The starting design is an 89-residue minibinder that rests its second helix and the neighbouring strands against a sheet of its target, a spore cortex-lytic protein from Bacillota. Nothing here has been measured at the bench: every structure and outcome is a computational prediction.

Target: MSATGYIQVRAYTSAAQYPLKNVAIVITATDGTAVAMRLTDQSGKIAPIPIPVPPLAESQSPDPAERPYAVVNLYAHLAGYEQTEAENLQVFAGTTTVQNLEMIPLSELPDQWDQSVVYDTPPQNL

Starting binder: SKKKEKKLSLSADVKDNPEDIKDLFQKAKDFIKNYKDVELYIRLKNEFGESFEMYIEGDSSSIIELLDFLKKAAIFFKGSVEIELKAKV

The two are predicted to dock like this:
């Protein structure tokens, strides 16, 4: 029988922690299997993701071969921002693990500009 | 006159062939590149019966980027993928 823990996300940008809407969040198990996906709301938050976890304690003798938590990886995407990830999130029964994601706009990279590639492919006979 | 929409509906089951998922996403991107703005609906259903849905609209390049991101997750989903796309003509 498993218990439940939760993952919450706060996605934001800049030092003022401006919240980011529509960030795509994917949660995976450690073997890469996708467990959940969400979009952030106007506050930069998701509906909390329930994660099955080992129960904390009905037992007074914890099994040393079982860990009392689940491990997941989190990946985040928003167009115009660097890809962001948080690996090895530990989720415990009856708790909410909050992942804060500071996302970096691609336009804030120093000395990077949008290069227009002029395709110099001349019209051919077609 | 009334608005016209072009639609594409795609589905695949990951358990049978992961390449079908790659082909499905490629077909979605091929549809999207013909339009300026699209609406995307995507549903993933895992082997345990849990469904995950997204609905989003945006410009085509942003939706293509999102699809590339989601494809990585979808090829590890042991279940099914459904995609619906709508574009205004």
């Amino acid at each position: 029988m498993s218990a439940t823990g939760y993952i919450q996300v706060r996605a934001y940008t800049s030092a003022a922690q401006y919240p980011l809407k529509n960030v795509a969040i994917v949660i995976t198990a450690t073997d890469g299997t996708a467990v959940a996906m969400r979009l952030t709301d106007q506050s930069g938050k998701i509906a909390p993701i329930p994660i099955p976890v080992p129960p904390l304690a009905e037992s007074q003798s914890p099994d040393p071969a079982e860990r009392p938590y689940a491990v997941v990886n989190l990946y985040a995407h928003l167009a115009g921002y660097e890809q962001t990830e948080a690996e090895n999130l530990q989720v415990f029964a009856g708790t909410t693990t909050v992942q804060n994601l500071e996302m970096i706009p691609l336009s804030e990279l120093p000395d990077q500009w949008d290069q227009s590639v002029v395709y110099d492919t001349p019209p051919q006979n077609l | 006159s009334k608005k016209k929409e072009k639609k594409l509906s795609l589905s695949a089951d990951v358990k049978d062939n992961p390449e079908d998922i790659k082909d499905l996403f490629q077909k979605a991107k091929d549809f999207i590149k013909n339009y300026k703005d699209v609406e995307l609906y995507i549903r993933l259903k895992n082997e345990f019966g849990e469904s995950f849905e997204m609905y989003i609209e945006g410009d085509s390049s942003s939706i293509i980027e999102l699809l590339d991101f989601l494809k990585k997750a979808a090829i590890f989903f042991k279940g099914s993928v459904e995609i619906e796309l709508k574009a205004k003509v």

From the binder's second strand, Leu44 meets target Met37. On its third strand, Phe52 covers target residues 35 to 37, Met54 lies against Ala24, Met37 and Leu39, and Ile56 reaches Asn22. The helix contributes Leu66, Phe69, Ala73, Phe76 and Phe77, along a path from target His77 across Val26 to the loop holding Gly32 and Ala34.

Each variant is compared with the template, the best design so far. Mutations are always in the binder.

## Arginine at 52

F52R scores far below the template. Phe52 lies over the target's Val35, Ala36 and Met37, whereas the arginine variant cannot be docked with confidence. A long, positive side chain may be unwelcome so close to target Arg38.

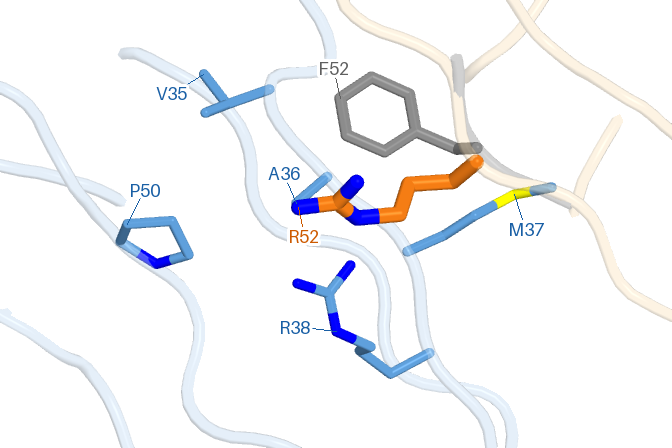
F52R overlaid on the template's pose near target Val35 to Arg38, with the old side chain gray, the new one orange and target residues blue. Only one of the repeated predictions is pictured each time, with dashes for its possible hydrogen bonds; a bond that most other predictions lack is treated as absent in the text.

## Proline at 69

F69P is predicted to weaken binding severely. Phe69 reaches from the helix across target Ala24, Val26, Tyr75, Ala76 and His77. Proline gives up that broad ring and lacks the backbone NH a helix needs, and either could explain why no reliable pose emerges.

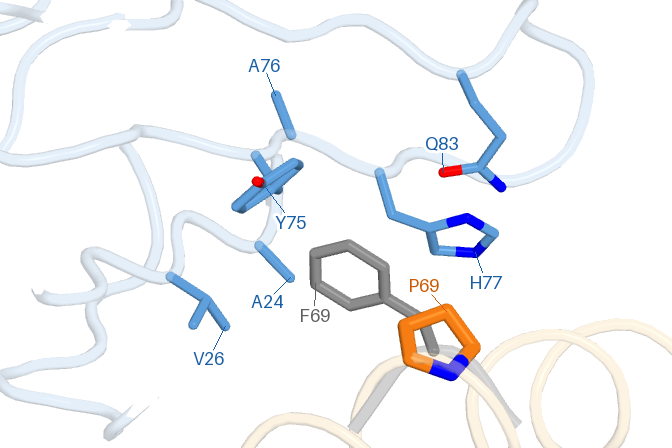
F69P superimposed on the template's pose, by target Ala24, Val26 and Tyr75 to His77.

## Methionine at 69

F69M underperforms badly in silico, leaving the binder's placement uncertain. Methionine is hydrophobic and comfortable in helices, so this patch of the target seems to need something more, perhaps the flat, rigid face of a ring.

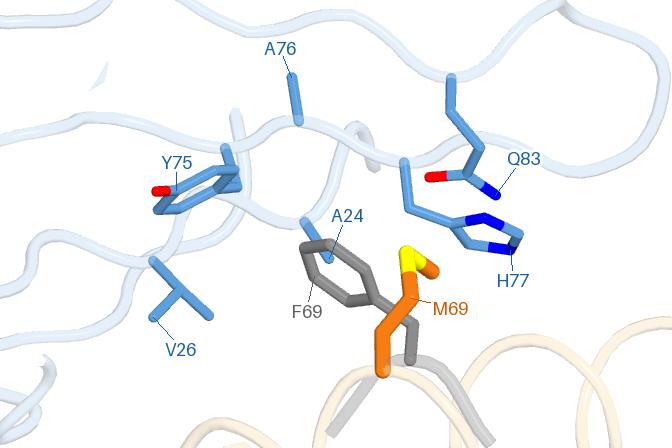
F69M on the template's pose, facing target Ala24, Val26 and Tyr75 to His77.

## Isoleucine at 65

With E65I, the binder is much less likely to bind, by the model. Helix residue Glu65 only grazes target His77, Ala79 and Gly80, yet the variant has no dependable pose. Such light contacts do not explain so large a loss.

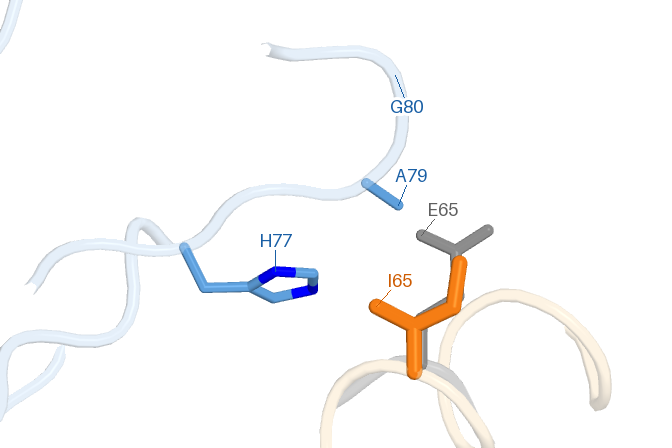
E65I overlaid on the template's pose, beside target His77, Ala79 and Gly80.

## Lysine at 65

E65K also falls far below the template. Lysine keeps the position polar but reverses its charge, and the model cannot settle on a complex. Polarity alone appears not to replace glutamate at this edge.

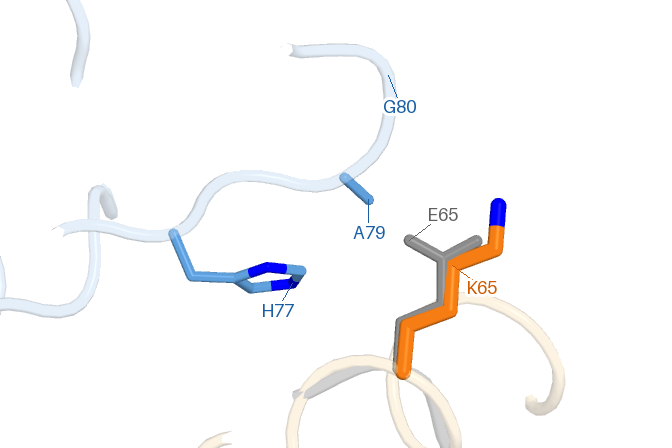
E65K placed on the template's pose, near target His77, Ala79 and Gly80.

## Lysine at 69

For F69K, the prediction is much weaker binding, without a convincing pose. If the binder sat as before, a charged amine would replace the ring over target Ala24 and Val26, where it would probably be costly to bury.

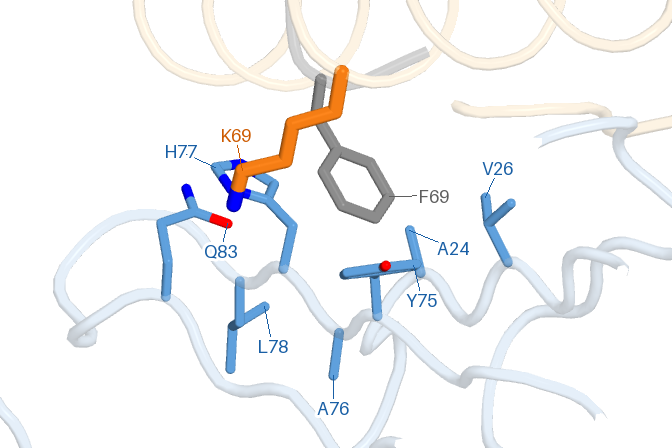
F69K superimposed on the template's pose, by target Ala24, Val26 and Tyr75 to Leu78.

## Lysine at 52

F52K underperforms the template by a wide margin in silico. No trustworthy arrangement replaces the ring's contacts with target residues 35 to 37. The result echoes arginine and supports a mismatch between long cations and this stretch of strand.

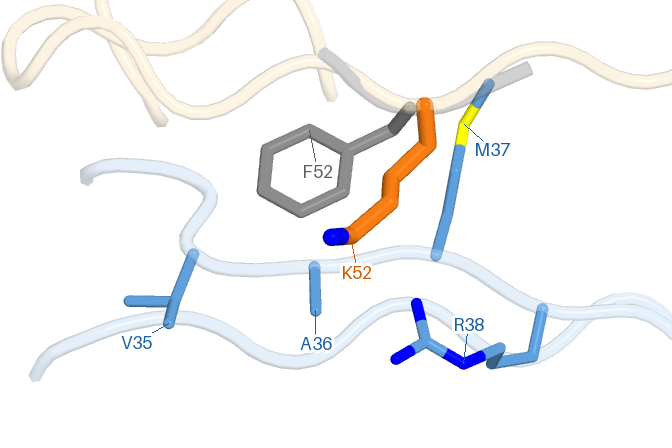
F52K on the template's pose, alongside target Val35 to Arg38.

## Leucine at 65

E65L scores below the template, though less drastically than the other mutations here, and its docking is again uncertain. Leucine suits helices better than isoleucine, which may soften the loss. All three replacements remove a negative charge, hinting that the acid itself matters.

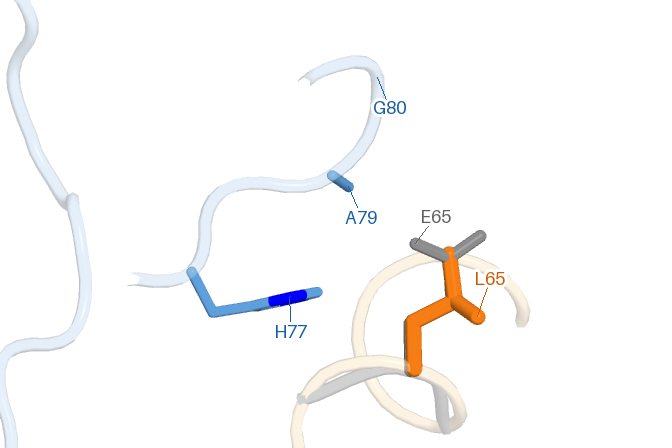
E65L overlaid on the template's pose, next to target His77, Ala79 and Gly80.

## Leucine at 76

F76L is predicted to strengthen binding. Late in the helix, Phe76 presses on target Gly32, while the smaller leucine brushes Thr28, Gly32, Thr33 and Ala34. Less bulk may let the helix settle more easily against this loop. F76L joins the template.

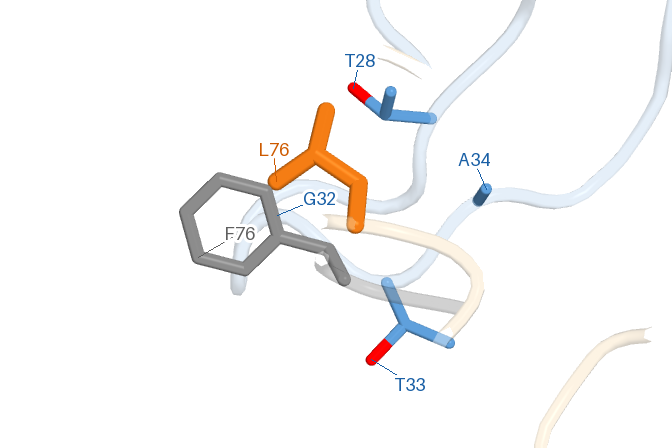
F76L beside target Thr28, Gly32, Thr33 and Ala34.

## Leucine at 77

F77L makes the binder less likely to bind, by the model. Both side chains rest on target Ala34, so the contacts offer no clear explanation. Leucine may simply fill the space less completely.

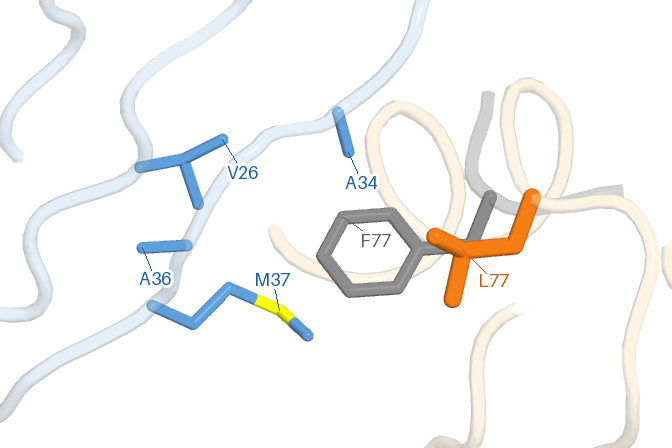
F77L among target Val26, Ala34, Ala36 and Met37.

## Tryptophan at 77

F77W scores far below the template, although tryptophan keeps the contact with target Ala34. With both smaller and larger hydrophobic residues losing ground, the site seems to fit phenylalanine's shape closely.

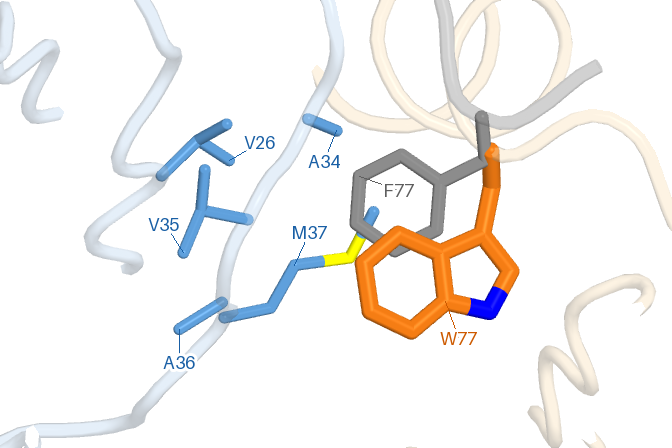
F77W with target Val26 and Ala34 to Met37.

## Lysine at 70

L70K is expected to weaken binding sharply. Leu70, on the helix, lightly touches target Met37, but lysine holds no consistent contact and the binder shifts. Binder Leu44 loses Met37, and Phe52 leaves Ala36 and Met37 for target Pro52. Binder Met54 and Ile56 pick up target Ala36 and Met37, respectively. A charge here plausibly disrupts the hydrophobic cluster around that methionine.

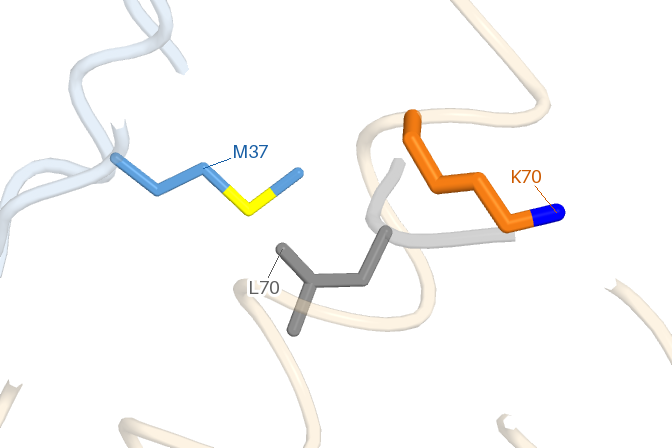
L70K and target Met37.

## Isoleucine at 73

In silico, A73I does far worse than the template and yields no reliable complex. Ala73 sits directly against target Val26, and a branched side chain probably needs more room than the gap between helix and sheet allows.

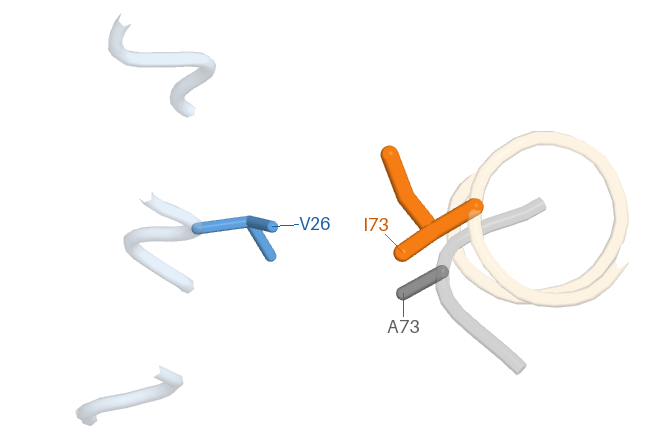
A73I opposite target Val26.

## Tyrosine at 69

F69Y is much less likely to bind, by the model, which can no longer place it confidently. Tyrosine adds only a hydroxyl to the ring that spans target Ala24, Val26 and residues 75 to 77. The site may offer that group neither space nor a hydrogen-bond partner.

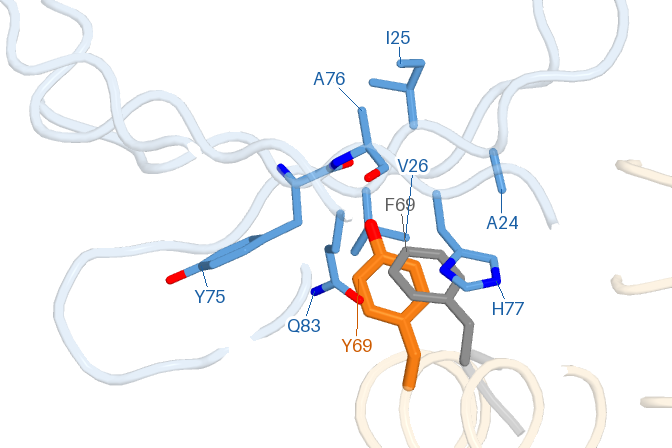
F69Y near target Ala24 to Val26 and Tyr75 to His77.

## Glutamine at 66

L66Q brings a large predicted loss of binding. Leu66 leans from the helix onto target His77, while the glutamine variant has no well-defined pose. An amide is likely a poor substitute for nonpolar packing against the histidine ring.

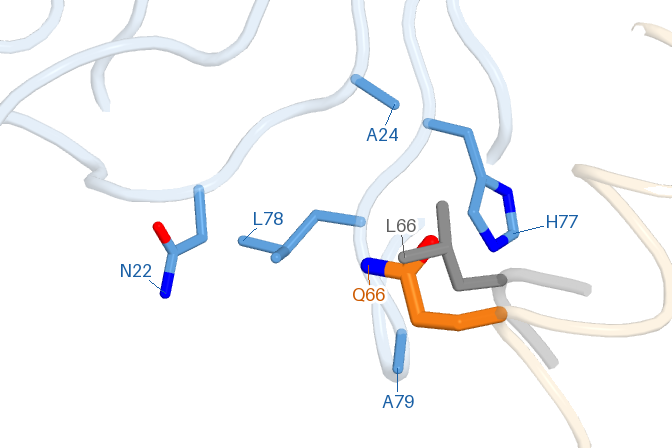
L66Q by target Asn22, Ala24 and His77 to Ala79.

## Isoleucine at 54

M54I outperforms the template in silico. Isoleucine gives up methionine's contact with target Ala24 but keeps Met37 and Leu39. Side chains that branch close to the backbone favor strands and have less flexibility to lose on binding, which may outweigh the shorter reach. M54I is carried forward alongside F76L.

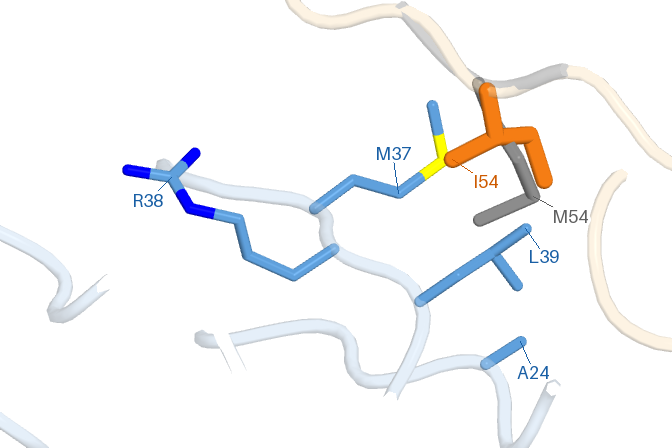
M54I against target Ala24, Met37, Arg38 and Leu39.

## Arginine at 77

F77R scores far below the template. By now Phe77 covers target Ala34, Val35, Ala36 and Met37. Arginine makes no lasting contact with the target, and the binder adopts a different pose, suggesting that this nonpolar patch cannot accommodate the charge.

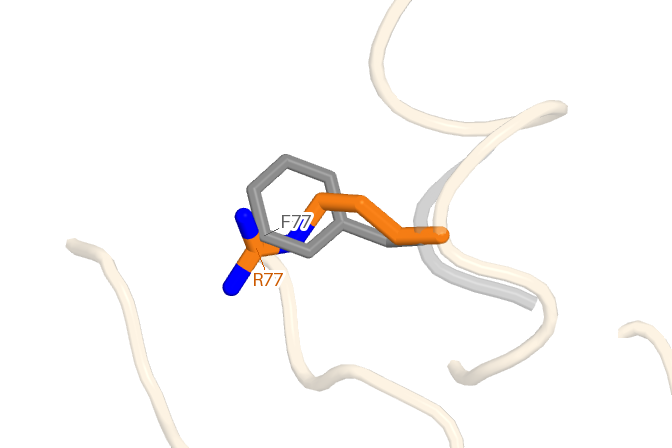
F77R with the old binder laid onto the new pose, and no target residue close enough to draw.

## Asparagine at 52

The model predicts that F52N strengthens binding. Asparagine lets go of target Val35, still sits against Ala36 and Met37, and adds hydrogen bonds to the Met37 backbone and to Arg38. A short, neutral amide can apparently use polar partners that phenylalanine's ring cannot, without the positive charge of lysine or arginine. F52N enters the template.

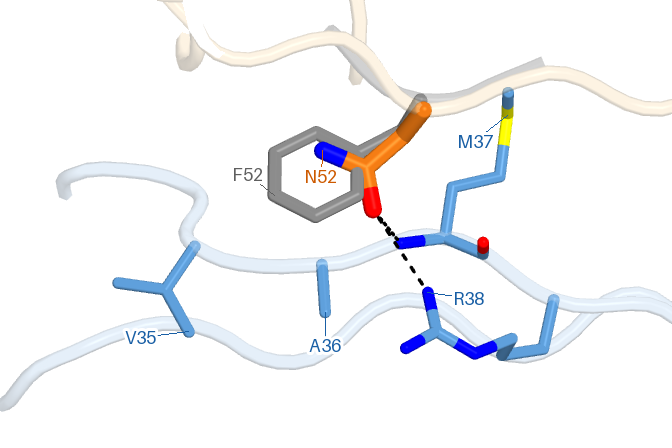
F52N alongside target Val35, Ala36, Met37 and Arg38.

## Leucine at 73

A73L underperforms heavily in silico. Leucine still meets target Val26, but binder Leu76 loses a backbone-to-backbone hydrogen bond with target Ala34, and Phe77 loses target Val35. The added bulk probably props the helix away from the sheet, consistent with the isoleucine result.

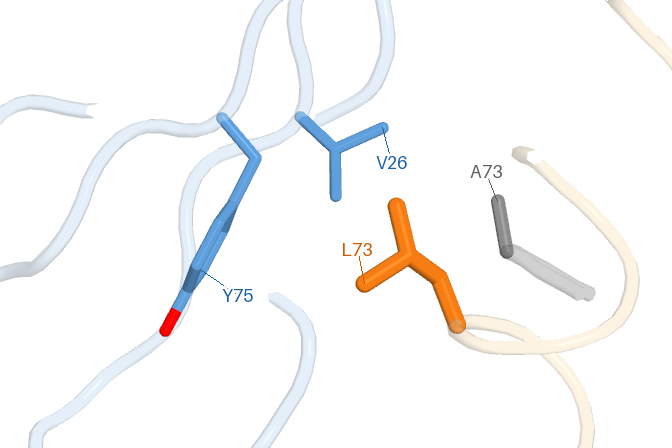
A73L near target Val26 and Tyr75.

## What this target wants

The best design combines F52N, M54I and F76L. It scores far above the start, and its interface is predicted with confidence.

Final binder: SKKKEKKLSLSADVKDNPEDIKDLFQKAKDFIKNYKDVELYIRLKNEFGESNEIYIEGDSSSIIELLDFLKKAAILFKGSVEIELKAKV

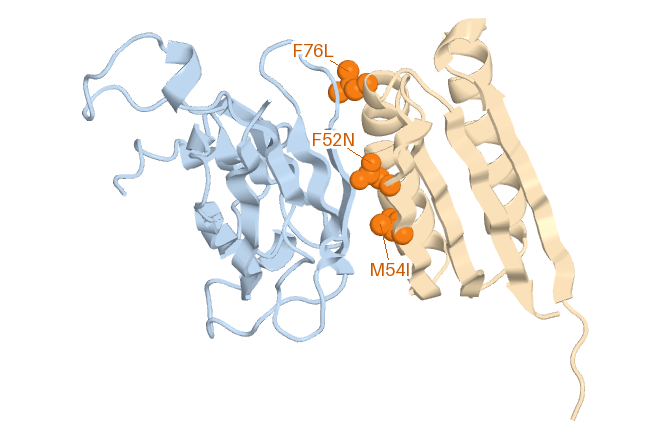
The final complex, with the target pale blue, the binder pale orange and the side chains that differ from the start as orange spheres.

The predictions favor a closely fitted hydrophobic face on the binder's helix. Position 69 needs phenylalanine over target Ala24, Val26 and Tyr75 to His77, and position 77 prefers it along target Ala34 to Met37. Between them, a small alanine at 73 suits target Val26. Leucines serve at 66 against target His77, at 70 against Met37, and at 76 beside Ala34. Glutamate at 65, next to target Ala79, does better than any replacement tried.

On the binder's strands, the model favors isoleucine at 54 against target Met37 to Leu39, and a short, neutral asparagine at 52 that hydrogen-bonds to Arg38 and the Met37 backbone. Leu44 and Ile56 also touch the target, though neither was varied.

By these predictions, the things to avoid are positive charge at 52, 65, 69, 70 or 77, extra bulk at 73 or 77, and polar groups at 66 or 69.